The binding site on the putative N-acetyltransferase YoaA posed a mixed chemical problem. Nonpolar side chains from its strands and a neighbouring helix lay close to glutamates, an aspartate and arginines, so an antibody had to cover a greasy surface without stranding the nearby charges away from water or a partner.

The target sequence was: MVTKDNPIKVFAIEIEGEAAGSIGIFPQTDIHEKSAEIGYWLSEKYWRNGIMSSAVRDIVKYGFDTFDIVRIYAKPFSSNERSQRVLEKAGFALEARLKKALYKNGEFMDELIYVRFKE

The starting antibody Fv was: VH: QVQLVQSGAEVKKPGSSVKVSCKASGYTFDTYFISWVRQAPGQGLEYLGIIFRGTGDPNYNEKFKGRVTITADKSTSTAYMELSSLRSEDTAVYYCARNRVRLGPFPPYPFVWGQGTMVTVSS VL: DVVMTQSPLSLPVTLGQPASISCRSSQSLLNSNGKSPLYWFQQRPGQSPRRLIYEASKRDSGVPDRFSGSGSGTDFTLKISRVEAEDVGVYYCMQKRGFQKTFGQGTKLEIK

Nothing was measured at the bench; all structures and effects on binding came from a model. Antibody residues are prefixed HC (heavy chain) or LC (light chain) and numbered sequentially along each chain, while unprefixed residues belong to the target. Each candidate was made from the current lead, initially the starting design, and replaced it only if predicted to bind better.

The first candidate carried aspartate in place of HC Leu103 in CDR-H3 and tryptophan in place of LC Tyr39 in CDR-L1. The leucine had rested against Phe11, Ile13 and Ile59, and the tyrosine had hydrogen-bonded to the backbone of Glu16 and Gly17. Benchmarked against the current lead, this variant ranked far lower for predicted binding. No reliable pose emerged. Burying a carboxylate among nonpolar groups is costly, and tryptophan lacks the tyrosine hydroxyl, so either mutation could have been responsible.

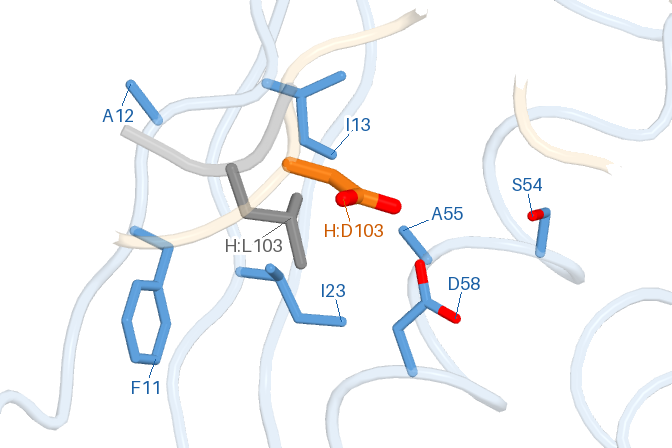
Aspartate in place of HC Leu103 is shown near Phe11, Ile13 and Ala55, with the old side chain gray, the new one orange and target residues blue. Dashes in these pictures mark polar contacts in a single prediction; the text goes by what most predictions agree on, which may be fewer bonds.

The second candidate had glycine in place of HC Phe106, a CDR-H3 residue that had lain against Phe11 and Tyr62. With this mutation, the model indicated, the antibody might well bind about as before, and the lead was kept. The glycine made no lasting contact, and the salt bridge from HC Arg100 to Asp58 also disappeared. The aromatic ring apparently contributed little net benefit despite touching the target.

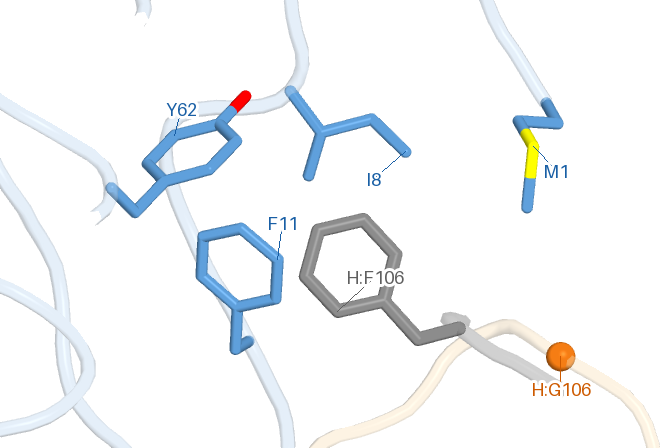
Glycine in place of HC Phe106 is shown with Met1, Ile8, Phe11 and Tyr62.

The third candidate combined threonine in place of HC Leu103 with tyrosine in place of LC Phe99 in CDR-L3. The leucine had occupied the patch around Phe11 and Ile13, while the phenylalanine had met Tyr46 and Asn49. The model suggested that the pair left affinity lower than before. It could not place the antibody with confidence. Each mutation brought a hydroxyl to a nonpolar side-chain position, a plausible cost, but their effects could not be separated.

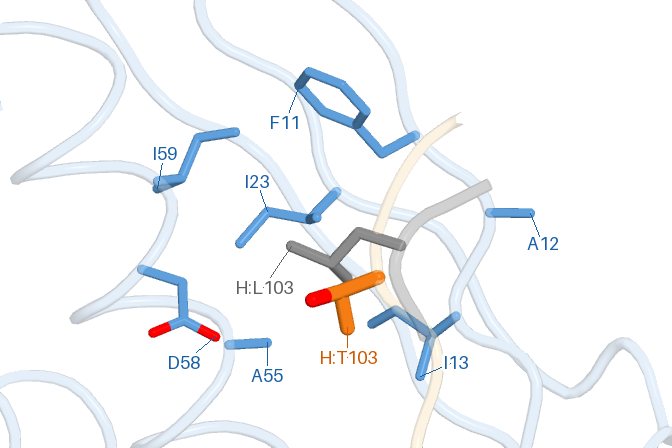
Threonine in place of HC Leu103 is shown among Phe11, Ile13, Ala55 and Ile59.

The fourth candidate carried only glutamine in place of LC Phe99, removing the ring that had touched Tyr46 and Asn49. This variant showed poorer predicted binding. Its pose was uncertain, but a flexible polar amide probably substituted badly for an aromatic face beside Tyr46.

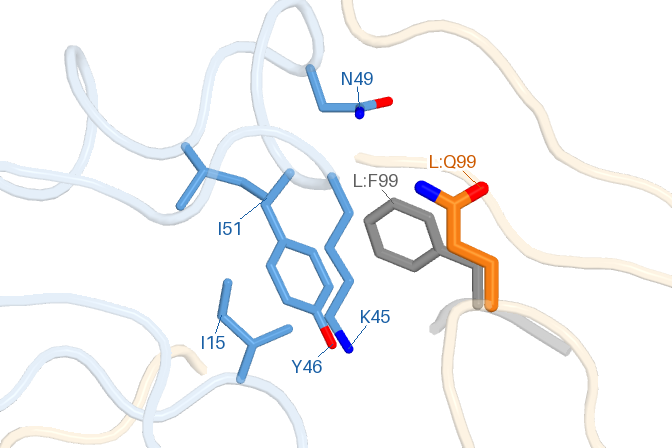
Glutamine in place of LC Phe99 is shown near Tyr46 and Asn49, with the variant laid onto the earlier design's pose.

The fifth candidate had leucine in place of HC Phe33 in CDR-H1, where the ring had contacted Ile15 and Ile51. The net prediction was improved binding, and this became the current lead. The leucine lay against Glu16 in a shifted pose. HC Asn99 gained a hydrogen bond to Glu16, HC Phe29 reached Ser54 and HC Thr55 reached Arg48, although hydrogen bonds to the backbone of Asn49 and Glu16 were lost. The smaller side chain may have let the surrounding loops settle more favourably.

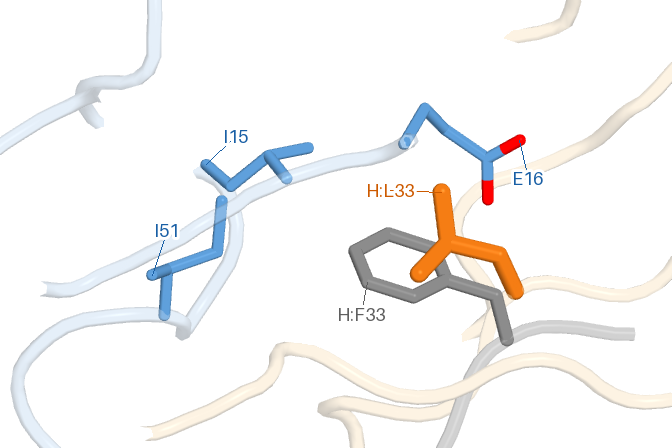
Leucine in place of HC Phe33 is shown with Ile15, Glu16 and Ile51.

The sixth candidate introduced tyrosine in place of HC Phe52 in CDR-H2 and phenylalanine in place of HC Leu103. The former position had touched Asn49, and the latter had been surrounded by Phe11, Ile13, Ala55, Asp58 and Ile59. With these mutations, the computed affinity fell sharply. The pose moved, and the tyrosine met Gly50 and Ile51 and hydrogen-bonded to Ser54. The new phenylalanine lacked the contacts with Asp58 and Ile59, and HC Phe29 left Ser54 and Arg57. A ring may have fitted the leucine's recess poorly, although the tyrosine could also have displaced the antibody.

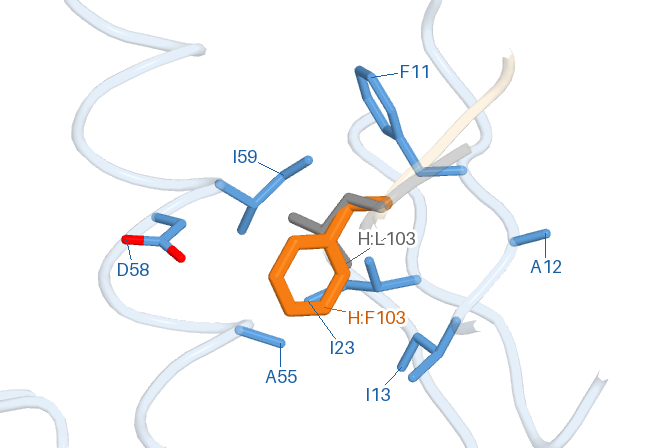
Phenylalanine in place of HC Leu103 is shown with Phe11, Ile13, Ala55, Asp58 and Ile59.

The seventh candidate altered CDR-H3 with leucine in place of HC Gly104 and serine in place of HC Phe106. The glycine had formed a main-chain hydrogen bond with Ala12, and the ring had touched Phe11 and Tyr62. Compared with the current lead, the variant ranked about equally for predicted binding and was not carried forward. In a shifted pose, the leucine kept the Ala12 bond and leaned on Glu14, while the serine had no stable partner. The backbone pairing evidently did not require glycine.

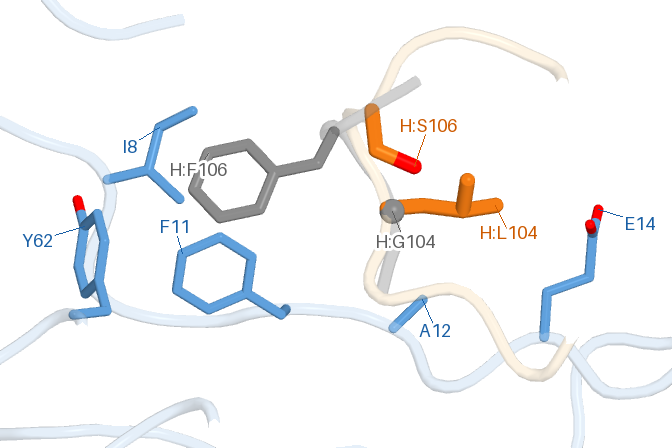
Leucine in place of HC Gly104 and serine in place of HC Phe106 are shown with Phe11, Ala12, Glu14 and Tyr62.

The eighth candidate had isoleucine in place of HC Leu103 and glutamate in place of LC Lys96 in CDR-L3. The leucine had filled the recess beside Phe11 and Ile13, and the lysine had formed a salt bridge with Glu16. With both mutations, the antibody was expected to bind far less avidly. No dependable pose was obtained. Repulsion between the new glutamate and Glu16 was a likely factor, but a poor fit of the differently branched isoleucine could not be excluded.

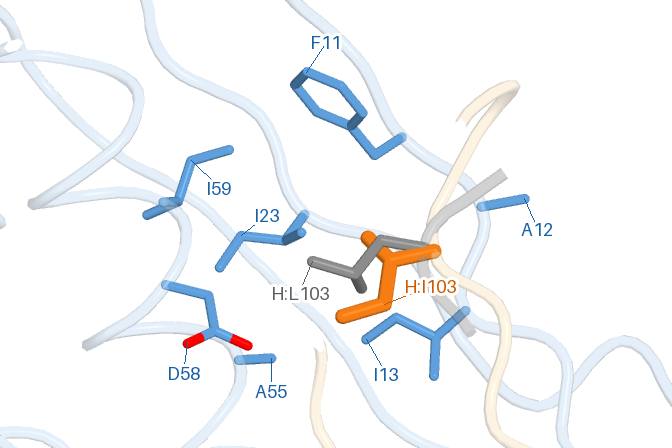
Isoleucine in place of HC Leu103 is shown near Phe11, Ile13, Ile23 and Ile59.

The ninth candidate changed CDR-H1, with serine in place of HC Thr31 and the original phenylalanine in place of HC Leu33. The threonine had no persistent contact in the lead, whereas the leucine touched Glu16. The model suggested that these mutations left affinity lower. The serine only grazed Gly50 and Ser54, the ring returned to Ile15, and HC Phe29 lost Ser54 and Arg57. This agreed with the earlier preference for leucine, though the serine's share was unknown.

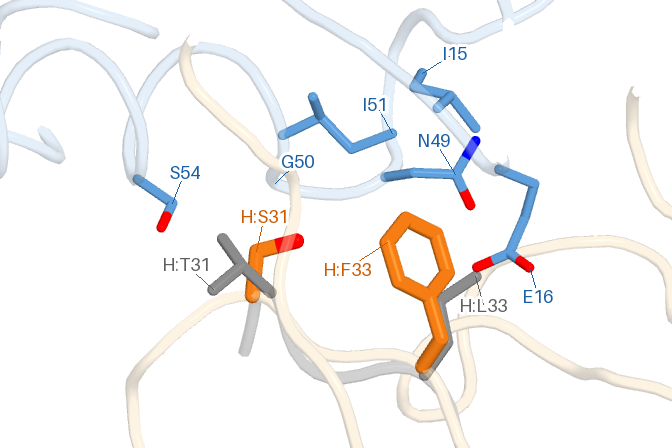
Phenylalanine in place of HC Leu33 and serine in place of HC Thr31 are shown with Ile15, Glu16, Gly50 and Ser54.

The tenth candidate carried alanine in place of HC Pro105 in CDR-H3 and histidine in place of LC Asn31 in CDR-L1. The proline had sat against Ile8 and Phe11, and the asparagine had just brushed Gly17. The variant showed essentially unchanged binding in the model and was set aside. The alanine scarcely reached Ile8 and the histidine found no steady partner, but HC Arg100 gained a hydrogen bond to Ser54. Small losses and gains may have cancelled.

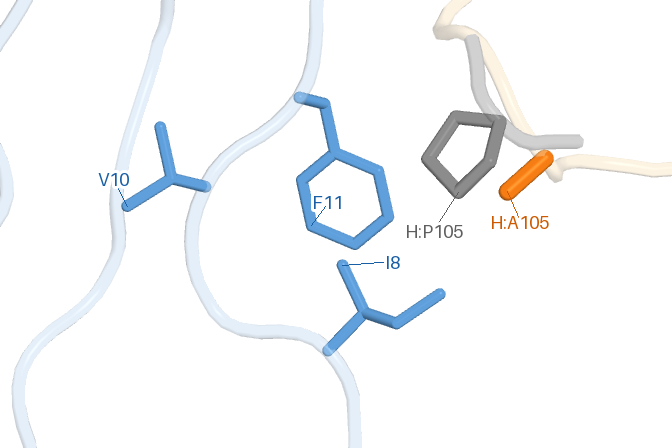
Alanine in place of HC Pro105 is shown with Ile8, Val10 and Phe11.

The eleventh candidate had tyrosine in place of HC Thr55 in CDR-H2. The threonine had nestled against the target loop at Arg48 and Asn49, hydrogen-bonding to the latter. The computed verdict was much poorer binding. No trustworthy pose was found, but the ring was probably too large for a position so close to that loop.

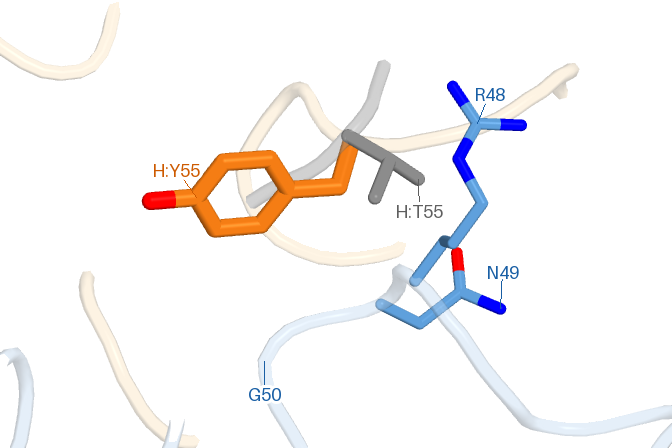
Tyrosine in place of HC Thr55 is shown beside Arg48, Asn49 and Gly50, with the variant laid onto the earlier design's pose.

The twelfth candidate put valine in place of both HC Gly104 and LC Pro37. The glycine had paired with the Ala12 backbone, while the proline, in CDR-L1, had made no consistent contact. With the two valines, predicted affinity rose, and the candidate became the current lead. HC Val104 retained the backbone bond and touched Glu14, LC Val37 met Gly17, and LC Gly98 gained a main-chain hydrogen bond with Glu16. Valine favours an extended backbone, which may have suited pairing with the target strand, but neither mutation was tested alone.

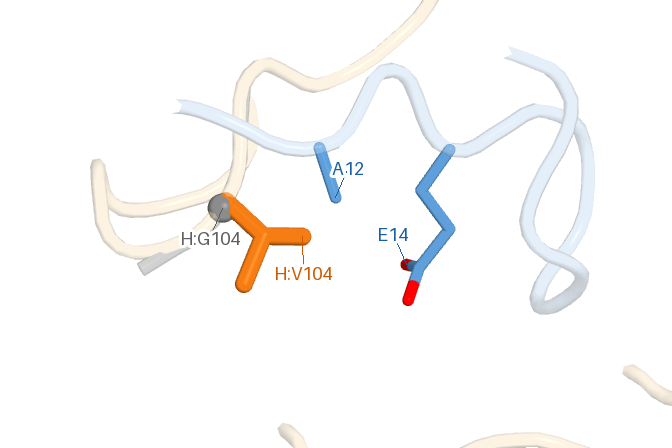
Valine in place of HC Gly104 is shown with Ala12 and Glu14.

The thirteenth candidate had serine in place of both HC Thr55 and HC Phe106. The threonine had touched Arg48 and hydrogen-bonded to Asn49, and the ring had still met Phe11 and Tyr62. Benchmarked against the current lead, the variant ranked lower for predicted binding. Neither serine held a contact, the pose shifted, and the salt bridge from HC Arg100 to Asp58 broke. Because removing the ring had been tolerated earlier, loss of the threonine methyl group was the likelier cause, though it was not isolated.

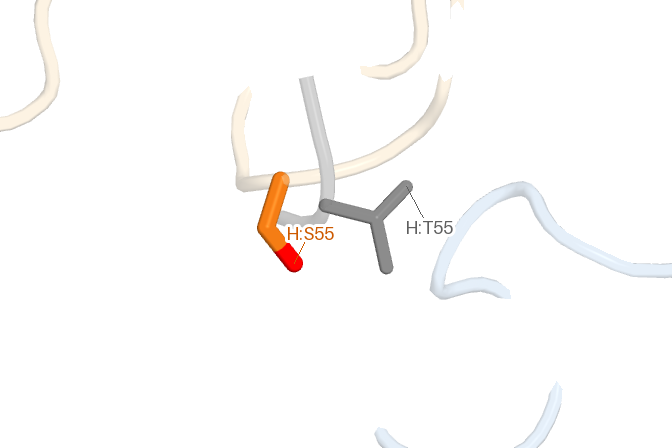
Serine in place of HC Thr55 is shown with the old binder laid onto the new pose and no target residue near enough to draw.

The fourteenth candidate combined serine in place of HC Phe29 in CDR-H1 with methionine in place of HC Val101 in CDR-H3. The phenylalanine no longer had a stable contact, and the valine had touched Ile15 and Ile51. With this pair, the model indicated, the antibody might well bind more avidly, and it became the current lead. The methionine spanned Ile13, Ile51, Ser54 and Ala55, while HC Leu103 gave up Ile13 and Ala55. The serine only skimmed Arg57, but HC Tyr27 hydrogen-bonded to that residue, and HC Asp30 and HC Tyr32 to Ser54. Longer nonpolar reach, a better seated CDR-H1, or both could have explained the gain.

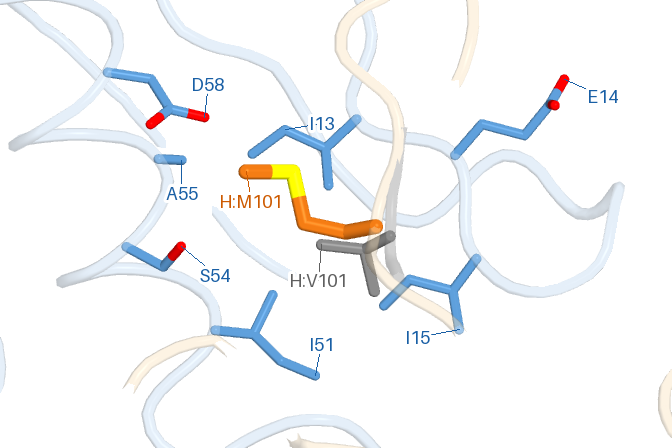
Methionine in place of HC Val101 is shown among Ile13, Ile15, Ile51, Ser54 and Ala55.

The fifteenth candidate had glycine in place of HC Leu33, which by then made only glancing contact with Ile15 and Glu16. The model suggested that this left affinity lower than before. The glycine had no lasting contact, HC Tyr32 turned to Ile15 and Glu16, and the CDR-H1 hydrogen bonds to Ser54 and Arg57 were lost. The leucine therefore seemed to matter mainly by holding its neighbours in position.

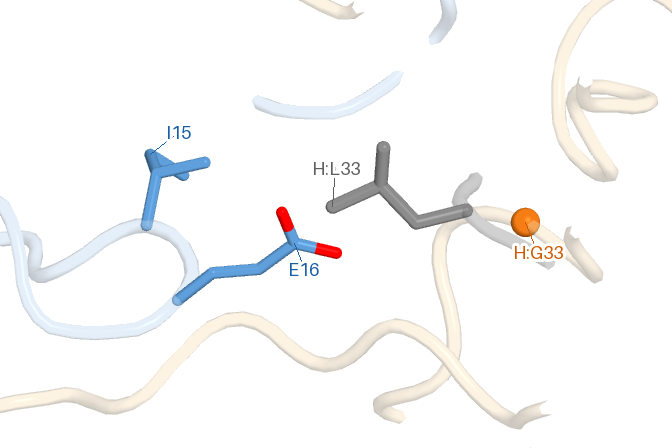
Glycine in place of HC Leu33 is shown with Ile15 and Glu16.

The sixteenth candidate carried serine in place of HC Phe106 and glutamate in place of HC Phe111, both in CDR-H3. The first ring had contacted Phe11 and Tyr62, while the second had no steady hold on the target. The variant showed better predicted binding and became the current lead. The serine only brushed Phe11, and the glutamate made no stable contact. Elsewhere, hydrogen bonds formed from HC Tyr109 to Asp58, LC Asn31 to Glu14 and LC Gly98 to Glu16, while HC Tyr32 left Ser54. The mutated residues' own contacts did not explain the gain, which may have come from a rearranged loop.

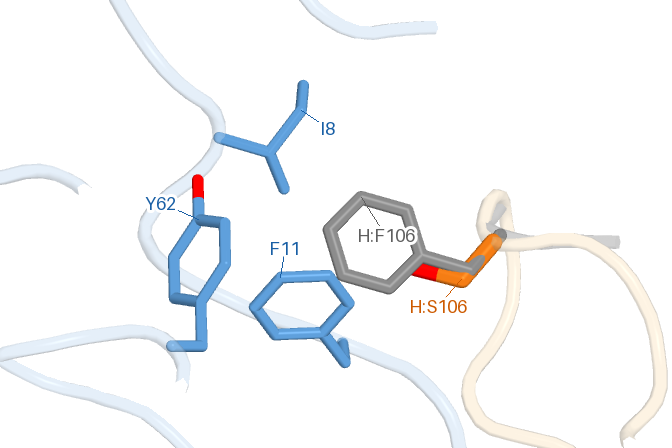
Serine in place of HC Phe106 is shown with Ile8, Phe11 and Tyr62.

That candidate was the best overall, ranking far above the start for predicted binding, with a confidently modelled interface. It differed from the start by HC Ser29, HC Leu33, HC Met101, HC Val104, HC Ser106, HC Glu111 and LC Val37.

Its sequence was: VH: QVQLVQSGAEVKKPGSSVKVSCKASGYTSDTYLISWVRQAPGQGLEYLGIIFRGTGDPNYNEKFKGRVTITADKSTSTAYMELSSLRSEDTAVYYCARNRMRLVPSPPYPEVWGQGTMVTVSS VL: DVVMTQSPLSLPVTLGQPASISCRSSQSLLNSNGKSVLYWFQQRPGQSPRRLIYEASKRDSGVPDRFSGSGSGTDFTLKISRVEAEDVGVYYCMQKRGFQKTFGQGTKLEIK

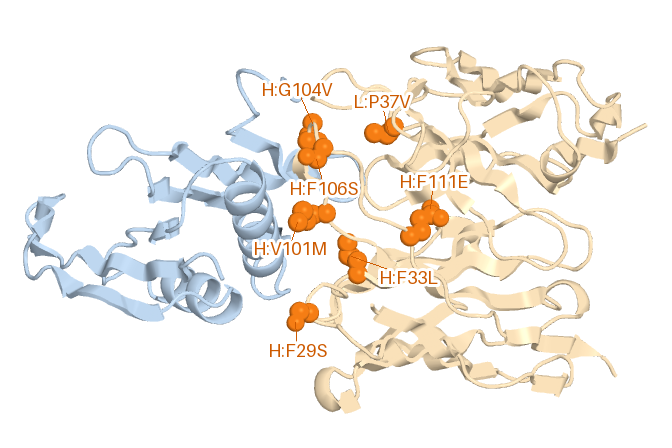
The whole final complex is shown with the target pale blue, the binder pale orange and side chains that differ from the start as orange spheres.

Taken together, the predictions favoured a CDR-H3 that paired with the target strand, through the backbone of HC Arg102 and HC Val104 to Glu14 and Ala12, and laid aliphatic side chains on the nonpolar patch. HC Met101 covered Ile13, Ile51 and Ala55, and HC Leu103 met Phe11. Every candidate that replaced this leucine ranked lower, although each carried another mutation. Around that core, the preferred design matched the target's charges, with LC Lys96 and LC Lys101 at Glu16, HC Arg100 at Asp58 and HC Asp30 at Arg57.

The model also favoured phenylalanine at LC position 99 beside Tyr46, threonine at HC position 55 against Arg48 and Asn49, and a medium-sized leucine over either phenylalanine or glycine at HC position 33. The ring at HC position 106 appeared dispensable. The changes to avoid, on these predictions, were bulk at HC position 55, a flexible polar side chain at LC position 99 and, less certainly, an acid at LC position 96 or charge, polarity or altered shape at HC position 103.